# Redesigning a nanobody against a Methanosarcinales exosome protein

The target was an exosome protein from Methanosarcinales.

Target sequence: MFHYIHLRTSAQATEDPEKVRSALKLLLPPPGRLAKKDSITVHETITTGYHANPIIVMEAELKQNKDCQYLVDRIREHLGPAGISQLAAELENRVDDDCNLYIRFNKQEAYLGKLMTTTKSDSILIRIKIKAYPARPKNTIQIARSLLGVGE

Starting nanobody, numbered sequentially along the chain: DVQLVESGGGLVQPGGSLRLSCAASGRIFSNFDIGWFRQAPGKEREFVVAIGVDGSTYDAVSLEGRFTISRDNAKNTVYLQINSLRPEDTAVYYCASGFFAGDDEHFLPEFMDYWGQGTLVTVSS

Computed backbone of the complex, before any changes:
């Protein structure tokens, strides 16, 4: 049901990078639960701007169905039925024309072990590329509802 | 693919003003940070200004506040107001969406996921 899942976040100059790494890892399978050895690599890019302190952009891509399912199961566990129902009500605004589902999580709450959705730019961005046939928003939304366990 | 469509480019005189629009297709707008970049002939693409999903704004220090960005979520549109136009502002202006990576304007083209086709601004000398 997944093509892939992409995660992106950053450690801004005022943040502890290890806390941001811990927040990102809340969504990832631990090493003993990976679909394949090294199936997930967290890529870090250090950026420096015209006047800026270093910023670390952290990205991961999950291509194995088992790893993608783990992430979705983690989201369902942390949000619970009420949180999933609320997320499902927003799917019209979270699914694009290219079969992507977008969710942002609060970085600080994730560091503390809690997934909470956010509308802030300073977030963990999750992009789920859904296999939909035909590849249309209405079909993608139906599959997204199924993945999230809406009504379960 | 997600579509970003720029409009409002044209020929203006030095000292004039121009307003560019970036219309986002459908469902993308509320999930992305949106920024403006420009590319003059023979130059690298450079960051101009951006607005986050939460309405926070970021601008390139070298532009000294001549560029103002705003966001209309009801219309899925971002606006770029350019004031006090100078001949060196002549460029193709691109709207882009993606993930912003800092407190202070470290917006790099390689972290933008989607790009518009651009709109030409010409400032006559």
């Amino acid at each position: 049901m997944f093509h892939y899942i992409h995660l992106r976040t950053s450690a801004q100059a005022t943040e502890d990078p290890e806390k941001v790494r811990s927040a990102l890892k809340l969504l990832l399978p631990p090493p003993g639960r990976l679909a394949k050895k090294d199936s997930i690599t967290v890529h870090e890019t250090i950026t420096t701007g015209y006047h800026a302190n270093p910023i670390i952009v952290m990205e991961a891509e999950l291509k194995q169905n088992k790893d993608c399912q783990y992430l979705v199961d983690r989201i369902r566990e942390h949000l619970g039925p009420a949180g999933i129902s609320q997320l499902a009500a927003e799917l019209e605004n979270r699914v694009d024309d290219d079969c992507n589902l977008y969710i942002r999580f609060n970085k600080q709450e994730a560091y503390l072990g809690k997934l909470m959705t956010t509308t802030k730019s300073d977030s963990i961005l999750i992009r789920i590329k859904i296999k939909a046939y035909p590849a249309r928003p209405k079909n993608t939304i139906q599959i997204a509802r199924s993945l999230l366990g809406v009504g379960e | 693919d997600v579509q970003l469509v720029e409009s409002g480019g044209g020929l203006v005189q030095p000292g004039g003003s121009l307003r560019l629009s970036c219309a986002a297709s459908g469902r993308i707008f509320s999930n992305f940070d949106i920024g403006w970049f420009r590319q003059a002939p023979g130059k690298e693409r450079e960051f101009v200004v951006a607005i986050g999903v939460d309405g926070s704004t970021y601008d390139a220090v070298s532009l000294e506040g001549r560029f103002t960005i705003s966001r209309d979520n009801a219309k899925n549109t971002v606006y770029l107001q350019i004031n006090s136009l100078r001949p060196e502002d002549t460029a193709v202006y691109y709207c882009a969406s993606g993930f912003f990576a800092g407190d202070d304007e470290h917006f790099l083209p390689e972290f933008m996921d989607y790009w518009g086709q651009g709109t030409l601004v010409t400032v006559s000398s």

All structures and binding effects described here came from computation, not from experiment.

## Trial 1: Asp103Lys

Asp103Lys, in the binder's CDR3 loop, was predicted to be neutral. The aspartate had only grazed target Gln12, and the lysine found no lasting partner, which may explain why reversing the charge mattered so little. The starting design remained the parent, the best design so far.

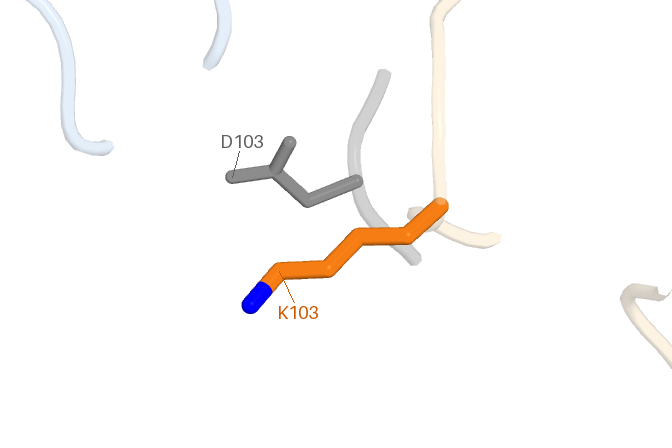
Asp103Lys, with the old side chain in gray and the new in orange; target residues, blue in other close-ups, are too distant to appear. These views use one predicted model apiece and draw its polar contacts as dashes; some don't hold up in repeat predictions, and the text doesn't count them.

## Trial 2: Gly102Ala

Gly102Ala, also in CDR3, was predicted to be tolerated, but was not kept. A faint contact with target Gln12 gave way to equally faint ones with Ser10 and Ile55, suggesting that the added methyl group buried little surface.

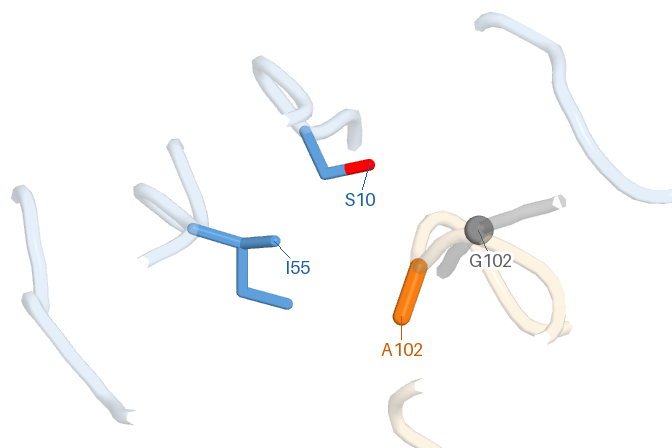
Gly102Ala beside target Ser10 and Ile55.

## Trial 3: Gly102Pro

Gly102Pro left predicted affinity about the same. Proline brushed target Ser10, and binder Phe100 gained packing against target Arg8. The loop apparently accommodated a much stiffer residue here without profiting from it, and the parent stayed.

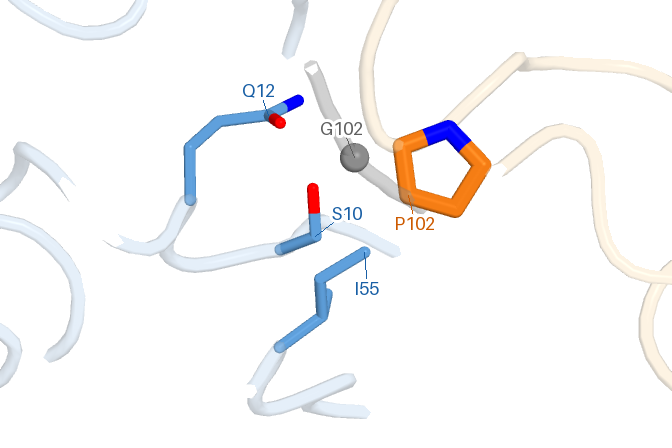
Gly102Pro with target Ser10, Gln12 and Ile55.

## Trial 4: Phe32Ile

In CDR1, Phe32Ile was predicted to be harmless. Phenylalanine had rested against target Tyr102, whereas isoleucine only just reached target Arg104. The aromatic contact therefore looked dispensable, although new contacts between CDR2 and target Thr119 may have compensated. The substitution was not adopted.

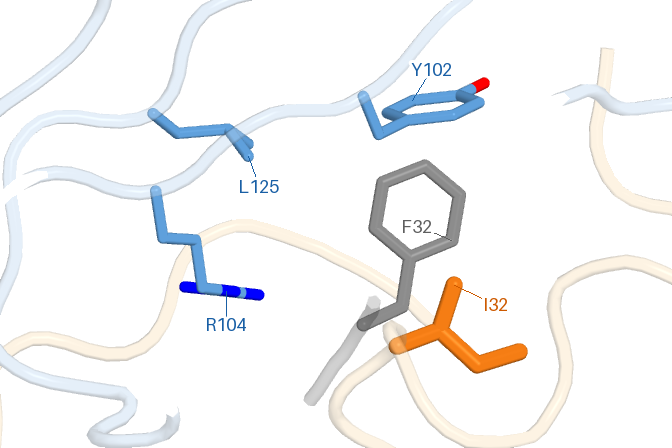
Phe32Ile near target Tyr102, Arg104 and Leu125.

## Trial 5: His106Phe

The CDR3 substitution His106Phe was expected to leave affinity essentially unchanged. Histidine had hydrogen-bonded to the backbone of target Gly49 and lain against Gly49 and Ile55. Phenylalanine made no consistent contact, but gains elsewhere, including a hydrogen bond from binder Glu110 to target Thr47, may have offset the loss. The parent was retained.

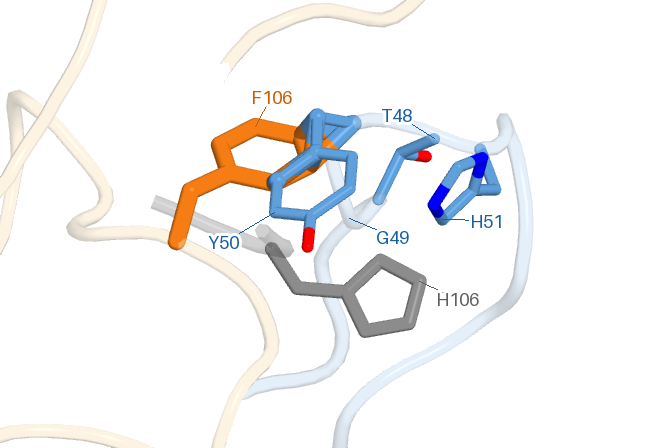
His106Phe alongside target Thr48, Gly49, Tyr50 and His51.

## Trial 6: Phe99Glu

Predicted affinity was lower with Phe99Glu in CDR3, and it was dropped. The phenylalanine had packed against target Leu125, a hydrophobic partner that probably suits a carboxylate poorly. The variant could not be placed reliably on the target, so its contacts remained unknown.

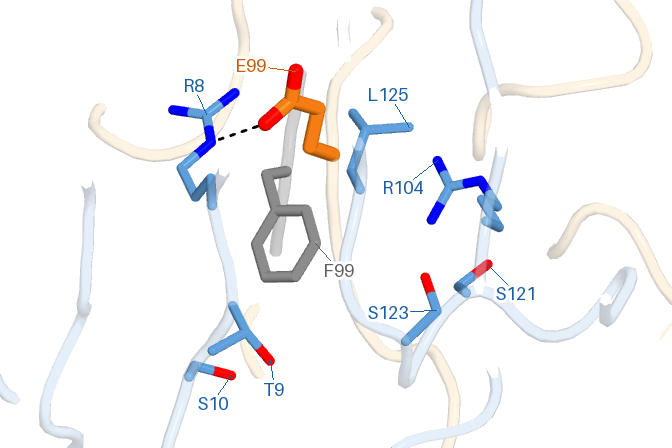
Phe99Glu with target residues including Arg8, Arg104 and Leu125.

## Trial 7: Phe32Thr

Phe32Thr, in CDR1, was predicted to be highly advantageous. Like phenylalanine, threonine sat against target Tyr102. Binder Asn31 gained packing with target Arg94, and binder Asp54 a hydrogen bond to the backbone of target Ser121, although binder Arg27 lost its salt bridge to target Glu92.

Since isoleucine had brought no predicted gain, removing the ring seemed insufficient. A still smaller, polar side chain may have let the surrounding loops settle better. This design became the parent.

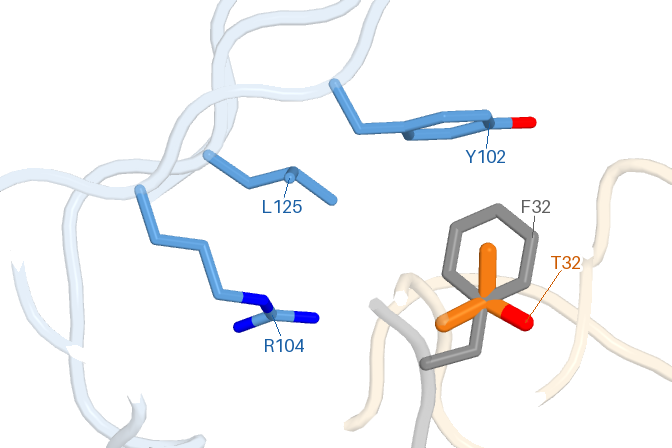
Phe32Thr beside target Tyr102, Arg104 and Leu125.

## Trial 8: Ala101Val

Ala101Val, in CDR3, was predicted to be neutral and was not carried forward. The backbone kept its hydrogen bond to target Ser10 but lost that to Gln12, while the larger side chain met target Arg8 and Thr9. The binder also shifted, costing its Asn31 contacts and perhaps cancelling the added packing.

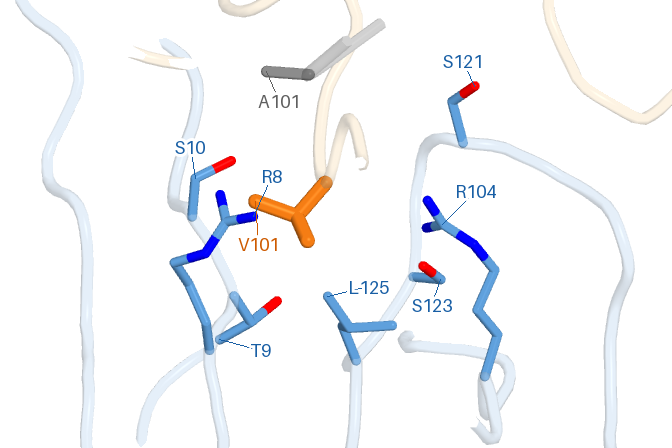
Ala101Val among target residues including Arg8, Thr9 and Ser10.

## Trial 9: Ala101Val, Asp104Asn and Phe111Asp

Together, the CDR3 substitutions Ala101Val, Asp104Asn and Phe111Asp were expected to reduce affinity sharply, so the parent stood. Binder Phe111 had covered target Thr45, Val57 and Glu59, with its backbone hydrogen-bonded to Arg8. Aspartate kept none of this.

Binder position 104 made no stable contact in either form, and the valine alone had been predicted to be neutral. Losing the hydrophobic ring was thus the likeliest cause, though it was not tested separately.

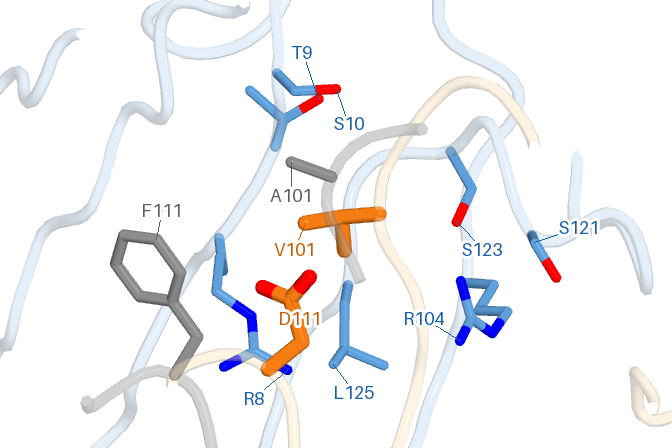
Ala101Val and Phe111Asp, with target residues including Arg8, Thr9, Ser10 and Leu125.

## Trial 10: Thr32Tyr, Phe99Tyr and Glu105Trp

Combining Thr32Tyr in CDR1 with Phe99Tyr and Glu105Trp in CDR3 was predicted to be severely damaging. Yet each new side chain added interactions. Tyr32 hydrogen-bonded to target Tyr102, Tyr99 bonded to the backbone of target Ser123, and Trp105 spread over target Gly49, Tyr50, Ile55 and Val57.

These contacts did not explain the result, although binder Asp54 and His106 lost some of theirs. No substitution could be singled out, and none was kept.

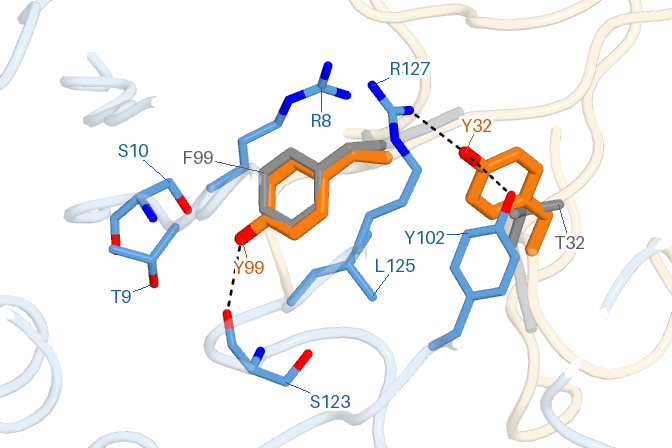
Phe99Tyr and Thr32Tyr, with target residues including Tyr102, Ser123 and Leu125.

## Trial 11: Tyr114Ser

At the end of CDR3, Tyr114Ser was predicted to be harmful. Tyrosine had leaned on target Asp98 and hydrogen-bonded to Asp98 and Asn100. Serine also carries a hydroxyl, but was presumably too short to reach these partners, and the contacts disappeared. The tyrosine stayed.

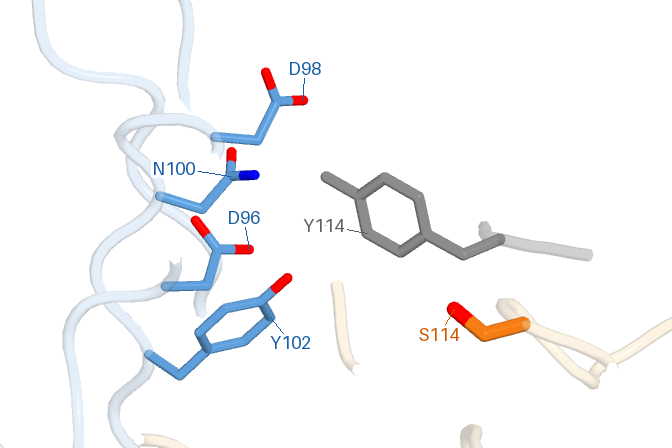
Tyr114Ser near target Asp96, Asp98, Asn100 and Tyr102.

## Trial 12: Val53Tyr, Asp54Ser and Gly98Asp

With Val53Tyr and Asp54Ser in CDR2 and Gly98Asp in CDR3, predicted affinity was far lower, and the set was discarded. In the parent, Val53 had packed against target Arg104 and Ser121, Asp54 had hydrogen-bonded to that serine, and Gly98 had no regular target partner.

No trustworthy arrangement of the new complex emerged. Added bulk, lost hydrogen bonds or a distorted CDR3 were all possible causes.

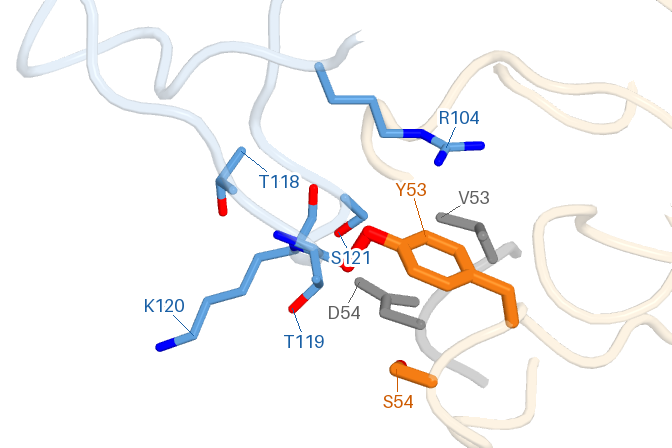
Val53Tyr and Asp54Ser, with target residues including Arg104, Lys120 and Ser121.

## Trial 13: Ser30Asn, Glu105Asp and His106Gly

Ser30Asn in CDR1, together with Glu105Asp and His106Gly in CDR3, was predicted to be beneficial. Where glutamate had skimmed target Tyr50 and His51, the shorter Asp105 packed against both and hydrogen-bonded to His51. Binder Asp103 also engaged target Gly49 and Tyr50. Meanwhile, binder positions 30 and 106 gave up hydrogen bonds to the backbones of target Asn93 and Gly49, respectively.

Glycine's flexibility may have let CDR3 refit around target Tyr50, but the credit belonged to the whole set, which entered the parent.

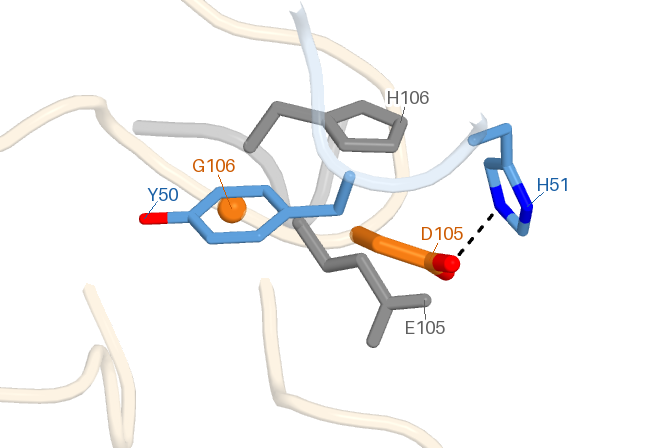
His106Gly and Glu105Asp beside target Tyr50 and His51.

## Trial 14: Thr32Ile, Gly52Ser and Asp113Tyr

Thr32Ile, Gly52Ser and Asp113Tyr, one in each CDR, were jointly predicted to be deleterious and were not kept. Ile32 lost touch with target Tyr102, and Ser52 had no lasting contact. Tyr113 reached target Tyr102, but sacrificed the aspartate's salt bridge to target Arg8. The binder also moved on the target, so the lost charge pair was only one plausible contributor.

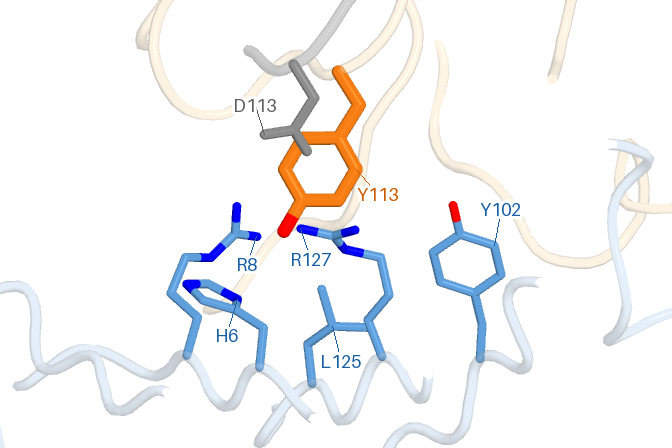
Asp113Tyr with target residues including Arg8, Tyr102 and Arg127.

## Trial 15: Thr32Phe

Restoring the original CDR1 residue through Thr32Phe was expected to reduce affinity. Both side chains contacted target Tyr102, but with phenylalanine, binder Val53 lost packing against target Ser121, as did binder Asp103 against target Gly49 and Tyr50. This again suggested that position 32 influenced how the other loops sat. Threonine was retained.

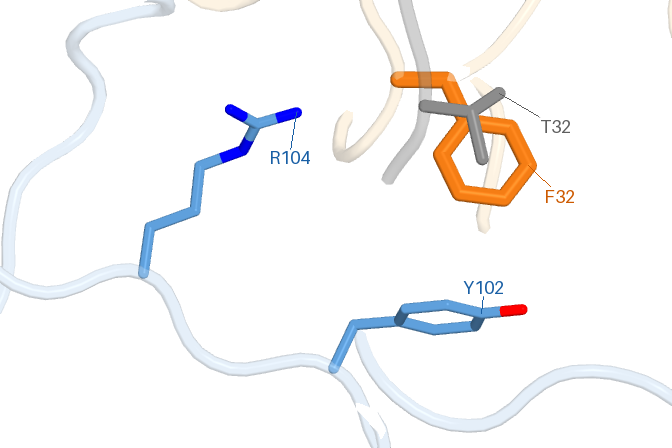
Thr32Phe next to target Tyr102 and Arg104.

## Trial 16: Asn31Ile

Asn31Ile, in CDR1, was expected to enhance affinity greatly. Asparagine had hydrogen-bonded to the backbone of target Asn93 and touched Arg94 and Tyr102. Isoleucine gave up that bond but nestled against target Asn93, Arg94, Val95, Asp96 and Tyr102, keeping the backbone hydrogen bond to Arg104. Binder Arg27 also gained packing nearby.

Even a largely polar loop offers nonpolar surface, and the branched hydrocarbon probably fitted it better than the amide had. This variant became the parent.

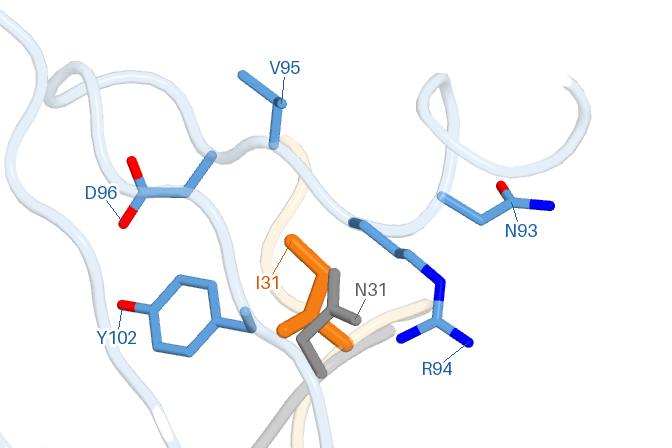
Asn31Ile with target Asn93, Arg94, Val95, Asp96 and Tyr102.

## Trial 17: Phe99Tyr

On its own, the CDR3 substitution Phe99Tyr was predicted to be very harmful. The ring stayed against target Leu125, but exchanged target Tyr102 and Arg104 for Arg8 and Thr9, and a hydrogen bond formed to the backbone of target Ser123. Binder Arg27 lost contacts along target Val95 to Asp97.

Accommodating the hydroxyl may have displaced the ring. As with glutamate, added polarity seemed unwelcome here, and phenylalanine stayed.

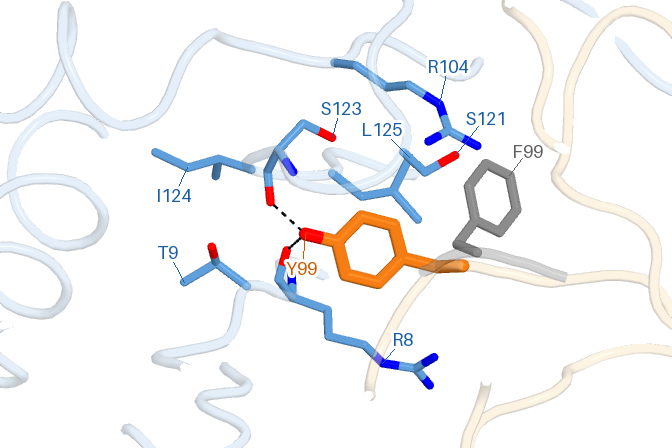
Phe99Tyr among target residues including Arg8, Thr9, Ser123 and Leu125.

## Trial 18: Gly106Leu

Predicted affinity was much lower after Gly106Leu in CDR3, so the parent was kept. Glycine had scarcely met target Tyr50, whereas leucine packed against target Ile55. However, binder Asn30 lost packing with target Asn93, and binder Asp33 and Tyr58 with target Ser121.

Exchanging one large residue for another here had been predicted to be neutral in trial 5, but the remodelled loop may have come to depend on glycine's small size or flexibility.

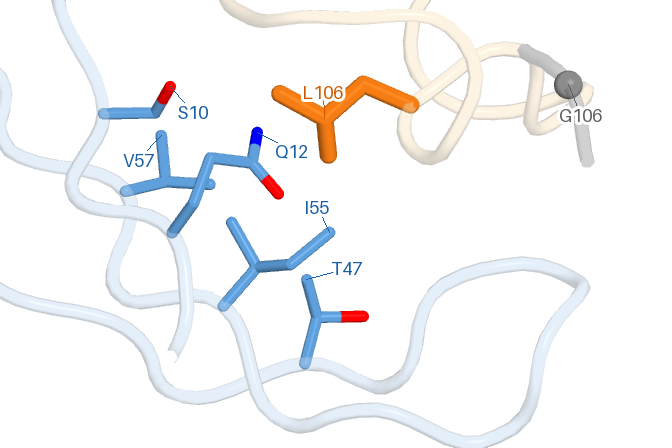
Gly106Leu near target residues including Thr47, Ile55 and Val57.

## The final design

The best design overall came from trial 16 and carried Ser30Asn, Asn31Ile, Phe32Thr, Glu105Asp and His106Gly. Its predicted affinity was far higher than that of the starting nanobody, and its interface was modelled with confidence.

Final sequence: DVQLVESGGGLVQPGGSLRLSCAASGRIFNITDIGWFRQAPGKEREFVVAIGVDGSTYDAVSLEGRFTISRDNAKNTVYLQINSLRPEDTAVYYCASGFFAGDDDGFLPEFMDYWGQGTLVTVSS

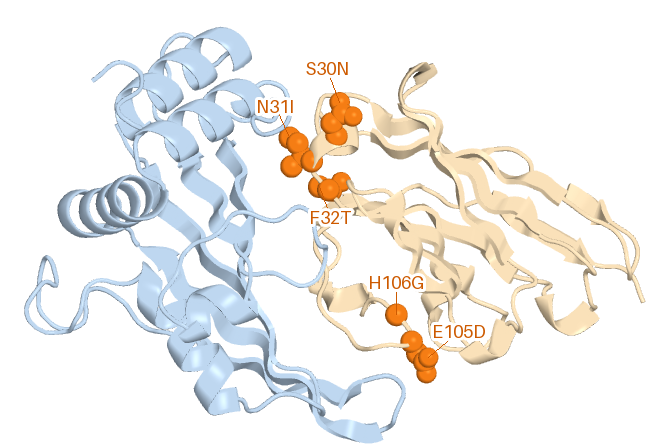
The final complex, with the target in pale blue, the binder in pale orange and the side chains that differ from the start as orange spheres.

## What this target wants from a binder

In CDR1, the predictions favored a branched hydrophobic residue at position 31, lying along target Asn93 to Asp96, and a small polar one at 32, against target Tyr102. Isoleucine and threonine, respectively, each gave a large predicted gain as single substitutions. Complementary charges flanked them in the final model, with binder Arg27 paired to target Glu92 and binder Asp33 to target Arg104, though neither was varied.

In CDR3, the predictions favored a nonpolar ring at 99 against target Leu125, and tyrosine over serine at 114. They also favored a short acidic residue at 105 with glycine at 106, beside target Tyr50 and His51, although these arrived together with Ser30Asn. Support for keeping binder Phe111, Asp113, Val53 and Asp54 was less direct, coming from combined substitutions. Binder positions 101 to 103 tolerated the changes tried early on, but Asp103 later joined the interface and may no longer be so permissive.

The predictions argued against charge or a hydroxyl at binder position 99, bulk at 32, and leucine in place of Gly106. They also gave reason to distrust a new contact on its own: Tyr99 gained a hydrogen bond and Leu106 gained packing, yet each disturbed contacts elsewhere and sharply lowered predicted affinity.